User: A phenylalanine on a helix, with valines and basic residues around it, marks this site on a bacterial ATP-cone domain-containing protein. I have a nanobody to pair with it.

Target: MSTILPEGEGIRRAVKWISEQRKSEPDTPISQLVHAAIAQFVLSPKDGMALIQFYQQVRDQAPGSERD

Starting nanobody: QVQLVESGGGLVQTGGSLRLSCAASGRTDSLAFMGWFRQAPGKEREFVSSILWPGDETFYANSVKGRFTISRDNAKNTVYLQMNSLKAEDTAVYYCAAQSSFNLGGMRGGNADYWGQGTQVTVSS

Modelled complex:
């Protein structure tokens, strides 16, 4: 059982990890990385939902991007 | 504690360009976002742009998308706002802001934990 992280710290680690993965795996869909990060960093349902919605905005703002 | 100091404001003609800088000091490694807001006379402060601090993702208000570019220099803990194709409507006091929490909507909701004193940008016809 993972230790519950303070609010914000789990998301911070997940965001940093996603950024690193996007640099090394630029073709991997963001949604796949987000779900992997939620599992890897054991995010709460609230934090997981926030991360999903946050990265939807990232996808929607990128030039030439298509929605998944 | 984080302190924010803006610079680079000034008077510029329509169509011109200006680059704002915001130097951050203190415990900046715990920030979630840094960004820019602006407030025109008689109007509410509005979101302009932000950058995700751990991951370098950028966000823009629709009114500035394509004309403004936010960037950062990690070595100097500094965020920049490159403003191109300036319009009279861009006249405002521009505030640097920082937020330490990852809220849904980020800084687009109008909230931040730390604020600079503001720098005036005036775009004349």
């Amino acid at each position: 059982m993972s230790t519950i992280l303070p609010e914000g710290e789990g998301i911070r680690r997940a965001v940093k990890w996603i950024s690193e993965q996007r640099k090394s795996e630029p073709d991997t869909p963001i949604s796949q990385l987000v779900h992997a990060a939620i599992a890897q960093f054991v995010l709460s349902p609230k934090d997981g939902m926030a991360l999903i919605q946050f990265y939807q905005q990232v996808r929607d703002q990128a030039p030439g991007s298509e929605r998944d | 504690q984080v302190q924010l100091v803006e610079s680079g404001g000034g008077l510029v003609q329509t169509g011109g360009s200006l680059r704002l800088s915001c130097a951050a000091s203190g415990r900046t490694d715990s920030l979630a976002f840094m960004g820019w807001f602006r407030q025109a006379p008689g109007k509410e402060r509005e979101f302009v742009s932000s950058i995700l601090w751990p991951g370098d993702e950028t966000f823009y208000a629709n009114s500035v998308k394509g004309r403004f570019t936010i960037s950062r220099d990690n070595a100097k803990n500094t965020v920049y706002l490159q403003m191109n194709s300036l319009k009279a409507e861009d006249t405002a006091v521009y505030y640097c802001a920082a937020q330490s929490s990852f809220n849904l909507g980020g800084m687009r909701g109008g909230n931040a934990d730390y604020w600079g004193q503001g720098t005036q940008v005036t775009v004349s016809s």

How should I read the trials?

Model: Every structure and binding verdict is a prediction from a modelled interface, not a measurement. Each trial makes replacements in the reference, the best nanobody so far. Numbering runs sequentially along each chain, without an antibody scheme.

User: Before I order A32->W in CDR1, G55->M in CDR2 and L104->Y in CDR3 together, do they hurt binding?

Model: Yes, predicted binding suffers. All three add bulk, but neither the start nor this variant docks convincingly, so no contact explains the loss and no single replacement can be blamed.

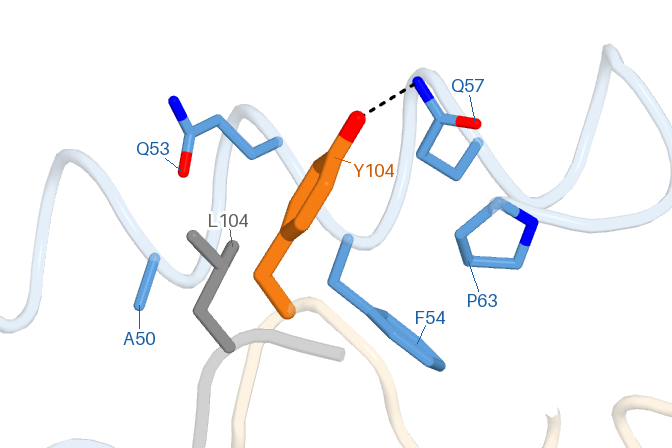
L104->Y near target A50, Q53, F54, Q57 and P63, with the old side chain gray, the new one orange and target residues blue. Throughout, dashed lines are the polar contacts of just the one model drawn; the discussion ignores those that don't recur across predictions.

User: How does L104->M alone affect the thermodynamic favourability of binding?

Model: It is predicted to be about the same. One hydrophobic side chain replaces another, and the placement stays uncertain.

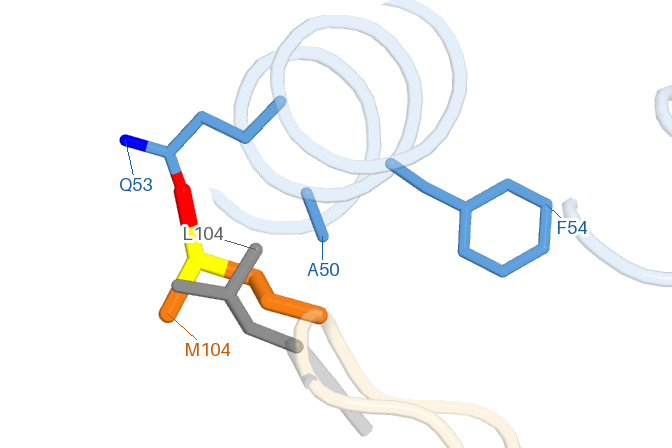
L104->M near target A50, Q53 and F54.

User: Relative to the reference, is F59->V in CDR2 tighter or looser?

Model: Neither; predicted affinity roughly matches. Without a reliable pose, though, this says little about whether the ring could be useful.

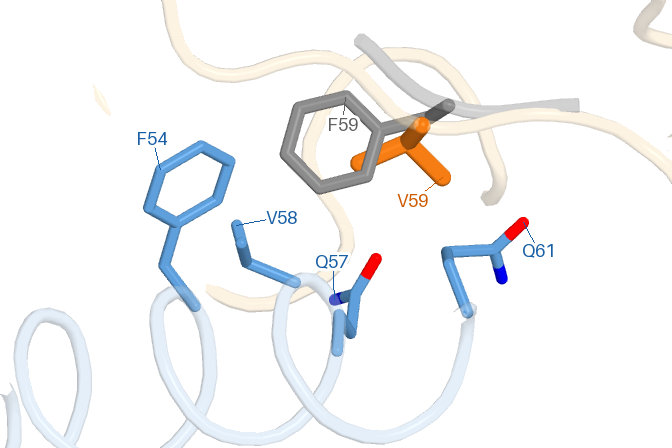
F59->V near target F54, Q57, V58 and Q61.

User: Does R108->I in CDR3 make this a better binder?

Model: Yes, in the model it does. A credible pose appears, with I108 against target Q61. The site carries several positive charges, so shedding an arginine may help as much as gaining a compact hydrophobic group. This becomes the reference.

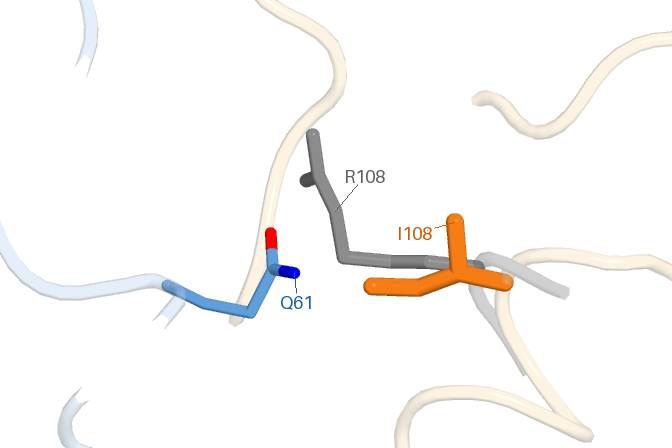
R108->I beside target Q61.

User: Does P54->R in CDR2 weaken binding?

Model: Yes, by prediction. The proline rests on target V15, whereas the arginine lands near target R12, where like charges probably repel. The nanobody shifts, finding contacts with target S19, V58 and R59. However, its F33 and L52 leave target F54, and its E57 loses a salt bridge to target R22.

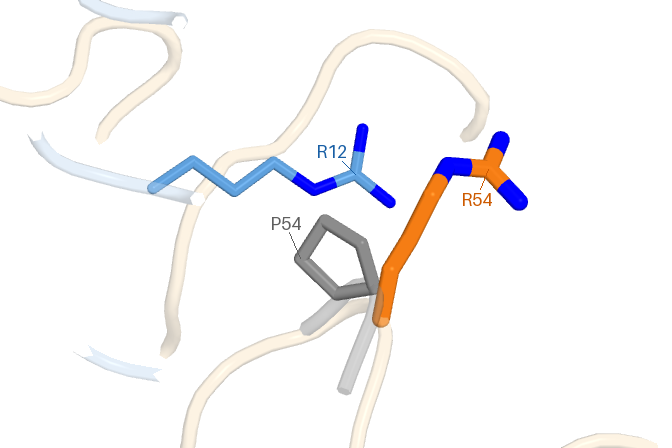
P54->R beside target R12.

User: Before I order F102->V in CDR3, does it hurt binding?

Model: Yes, predicted binding suffers badly. The ring covers target I11, R12, V15 and F54, and with valine there is no dependable pose. Valine is presumably too short to span that largely hydrophobic patch.

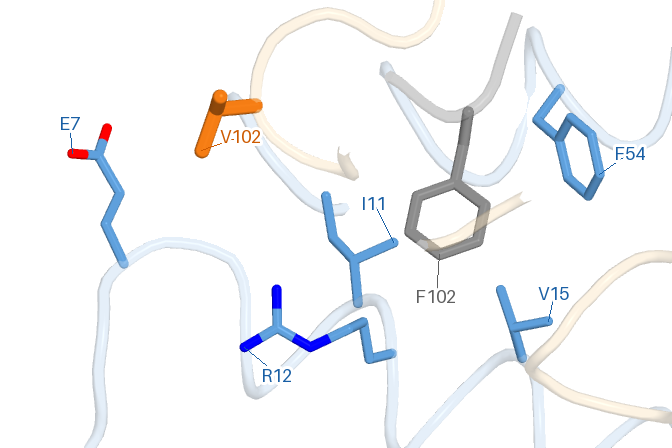
F102->V with target E7, I11, R12, V15 and F54.

User: What does S30->D in CDR1 do to the favourability of binding?

Model: It is essentially unaffected in the model. Serine grazes target R12, and aspartate makes a backbone hydrogen bond to it. The opposite charges look promising, but no salt bridge appears. S30 stays.

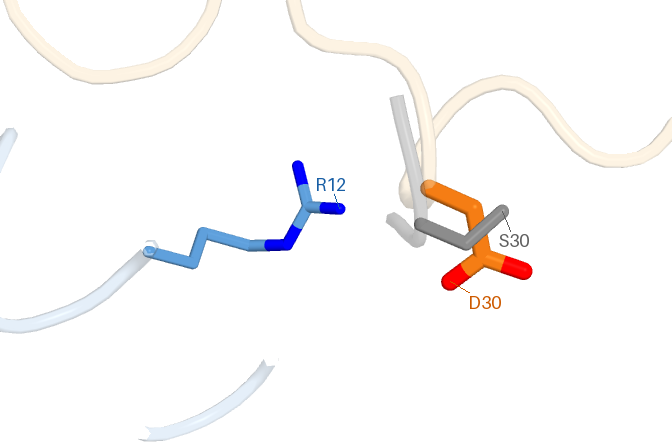
S30->D beside target R12.

User: Is F102->Y tighter or looser than the reference?

Model: Neither; expected affinity is about equal. Tyrosine still covers target I11, V15 and F54, though it gives up R12. Set beside valine, this suggests that the aromatic ring matters and a hydroxyl adds nothing. F102 stays.

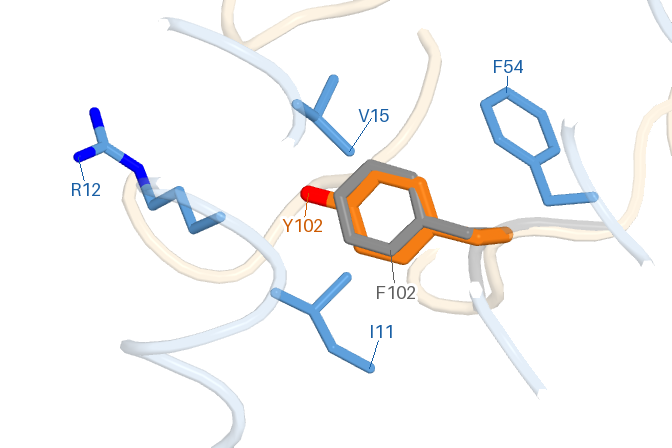
F102->Y with target I11, R12, V15 and F54.

User: Do S30->P, L104->F and G105->R together make a better binder?

Model: Yes, the prediction improves. P30 settles against target R12, which serine only brushes. F104 keeps leucine's contacts with target F54, Q57, V58 and Q61, including a backbone hydrogen bond to Q57, and also reaches A62. R105 lies against target Q57 and forms a backbone hydrogen bond with it, where glycine hardly makes contact. Fuller coverage may explain the gain, but the credit cannot be divided here. All three enter the reference.

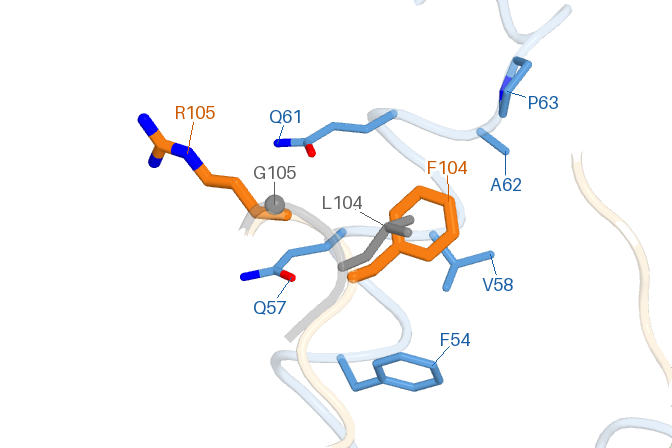
L104->F and G105->R with target F54, Q57, V58, Q61, A62 and P63.

User: Do L52->T and F59->L in CDR2, plus F104->L, weaken binding?

Model: Yes, greatly, according to the model. T52 retains leucine's partners, target V15 and F54, but the pose moves. Nanobody residue 59 trades target A62 for Q57 and Q61, and residue 104 keeps only target F54. Nanobody G55 gains a backbone hydrogen bond to target S19. Shrinking three hydrophobic side chains plausibly loosens the fit, though their shares are unknown.

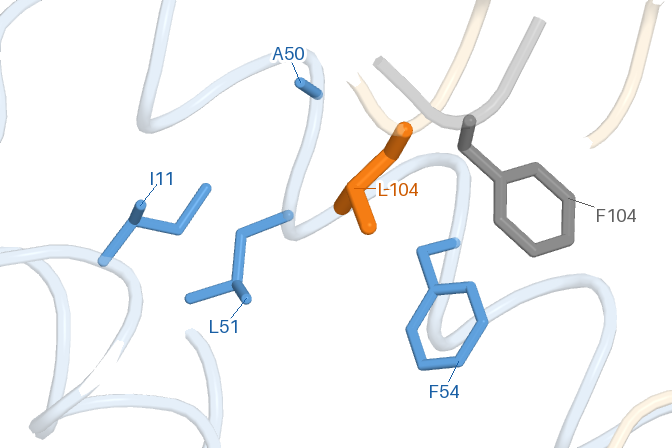
F104->L with target I11, A50, L51 and F54.

User: Before I order P54->E, F102->I and R105->Q together, do they hurt binding?

Model: Yes, predicted binding suffers severely. In the reference, P54 sits on target V15 and K16, F102 fills its hydrophobic patch, and R105 holds target Q57. The variant cannot be placed reliably. Losing the ring at 102 echoes the valine result, but the other replacements may contribute.

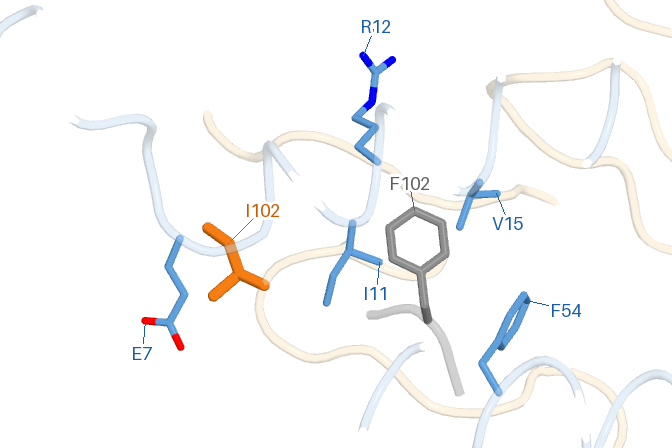
F102->I with target E7, I11, R12, V15 and F54.

User: How does F59->L alone affect the favourability of binding?

Model: It goes down sharply in the prediction. F59 leans on target A62, and with leucine no convincing pose remains. The ring may supply reach or a flat surface that leucine lacks. The earlier neutral valine replacement comes from a design with no settled interface to lose.

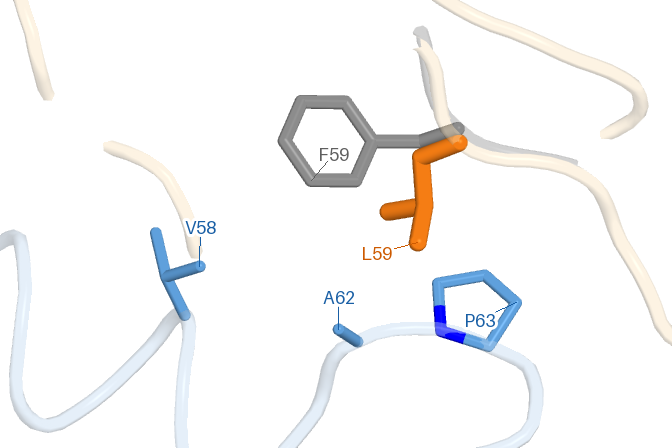
F59->L with target V58, A62 and P63.

User: Is E57->L in CDR2 tighter or looser than the reference?

Model: Much looser, by prediction. Glutamate forms a salt bridge with target R22, while leucine only skims R22 and V58. Nanobody F104 also loses its backbone hydrogen bond to target Q57, so the charge pair may steady the wider interface.

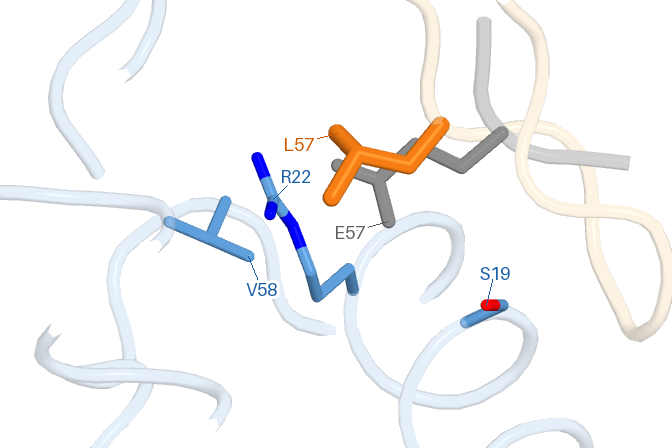
E57->L with target S19, R22 and V58.

User: Does R105->T make this a better binder?

Model: Yes, the model says so. Threonine keeps arginine's backbone hydrogen bond to target Q57, adds hydrogen bonds to Q57 and Q61, and nestles against Q61. A short hydroxyl-bearing side chain seems well suited to these two glutamine amides. Elsewhere, nanobody framework residue F47 meets target P63, and nanobody E57 presses against target R22. This is the new reference.

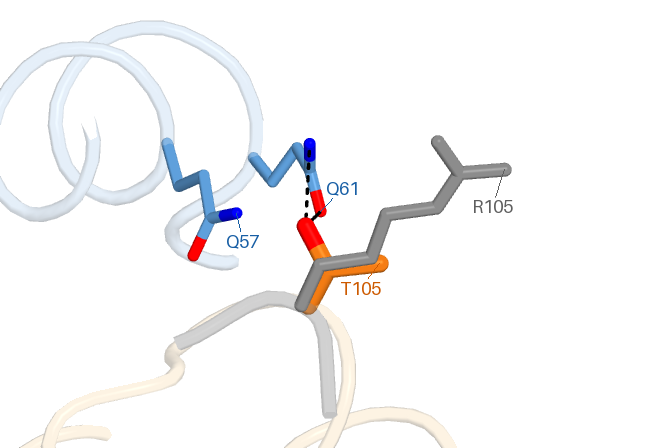
R105->T with target Q57 and Q61.

User: Does F104->L on its own weaken binding?

Model: Yes, predicted binding weakens. Leucine keeps target Q57, V58 and Q61 but lets go of F54 and A62, suggesting that the ring is needed to span them all. Nanobody P30 and N103 gain hydrogen bonds to target R12 and Q57 respectively. Against that, nanobody F47 leaves target P63, and nanobody G55 and T105 lose hydrogen bonds to target K23 and Q57.

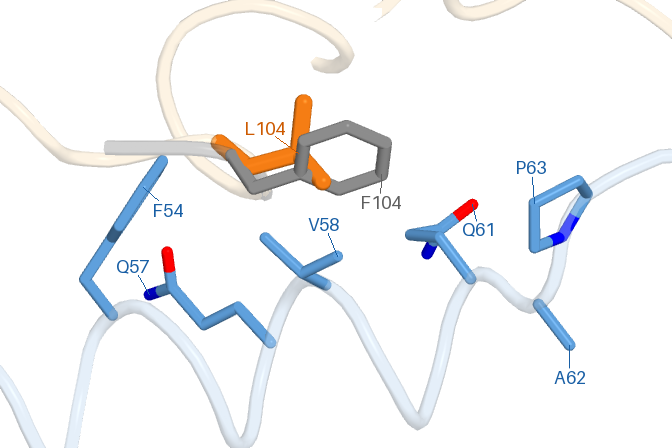
F104->L with target F54, Q57, V58, Q61, A62 and P63.

User: Before I order F59->L and F104->L with N103->Q in CDR3, do they hurt binding?

Model: Yes, predicted binding suffers heavily. In the reference both rings touch target V58 and A62, while N103 only grazes target F54 and Q57. The variant has no trustworthy pose. Each leucine replacement is unfavourable alone, so this reveals little about the glutamine.

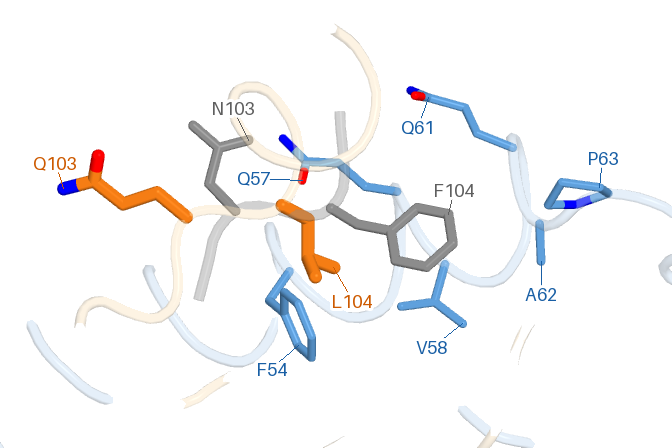
F104->L and N103->Q with target F54, Q57, V58, Q61, A62 and P63.

User: With T105 in place, how does E57->L affect the favourability of binding?

Model: It falls steeply in the model. Here glutamate hydrogen-bonds to target S19 as well as lying against R22 and forming the salt bridge. Leucine can supply neither polar interaction, which probably explains why this variant fails to dock convincingly.

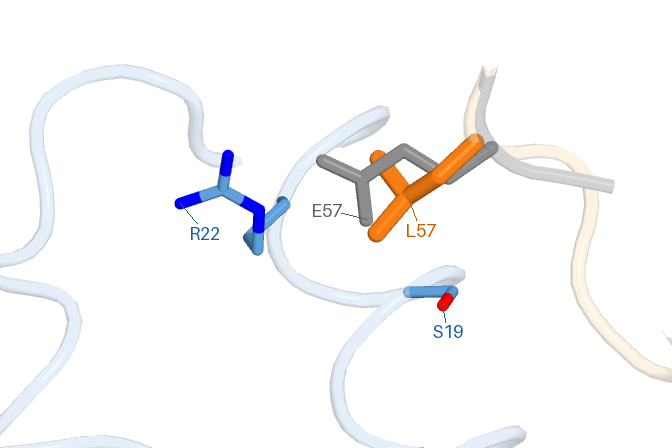
E57->L with target S19 and R22.

User: Is N103->Q alone tighter or looser than the reference?

Model: Far looser, the model predicts. Asparagine's light touch on target F54 and Q57 becomes an equally light one on K46 and A50 as the nanobody shifts. Its E57 comes to rest on target S19, but its F47 leaves target P63, its F102 leaves target R12, and its F104 loses the backbone hydrogen bond to target Q57. Asparagine's own contacts do not explain so large a loss; it may help shape CDR3.

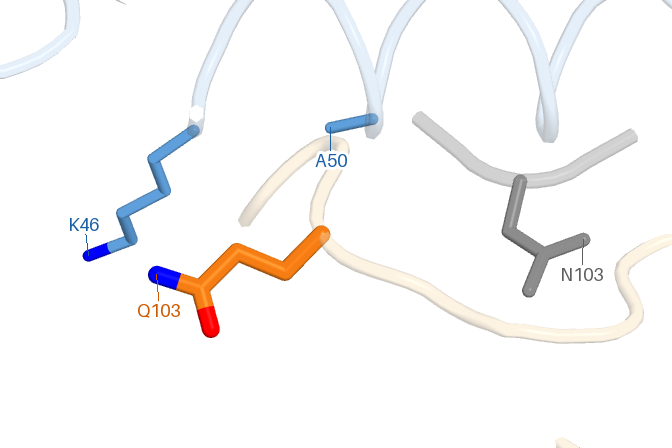
N103->Q with target K46 and A50.

User: Which design comes out best overall?

Model: The one carrying S30->P, L104->F, G105->T and R108->I. Its predicted binding is far better than the start's, although the modelled interface is only moderately confident.

Final nanobody: QVQLVESGGGLVQTGGSLRLSCAASGRTDPLAFMGWFRQAPGKEREFVSSILWPGDETFYANSVKGRFTISRDNAKNTVYLQMNSLKAEDTAVYYCAAQSSFNFTGMIGGNADYWGQGTQVTVSS

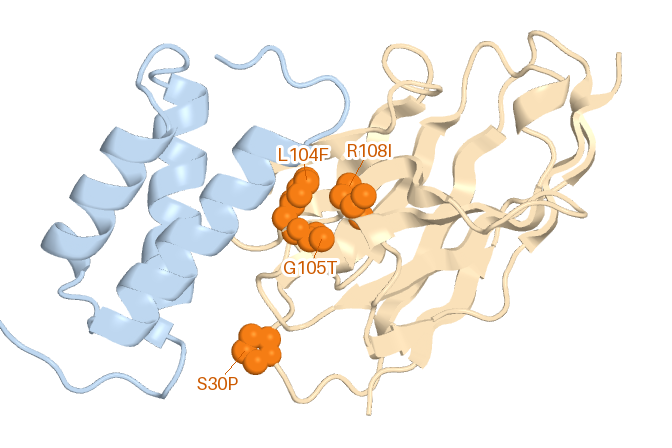
The final complex, with the target pale blue, the nanobody pale orange and side chains that differ from the start as orange spheres.

User: What does this target want from a binder?

Model: The predictions favor aromatic cover for its hydrophobic helical surface. That means phenylalanine or tyrosine at nanobody position 102, over target V15 and F54; phenylalanine at 104, reaching from target F54 to A62; and phenylalanine at 59, on target V58 and A62. Nanobody F33, L52 and P54 add packing around target V15 and F54.

Around that core, they favor glutamate at nanobody position 57 for target R22 and S19, threonine at 105 for target Q57 and Q61, and asparagine at 103. Isoleucine is preferred to arginine at 108, where it ends up against target P63. P30 rests on target R12, but its own contribution is never isolated.

They argue against swapping the three key rings for smaller aliphatic side chains, making position 57 hydrophobic, lengthening N103, or putting a positive charge at nanobody position 54, close to target R12.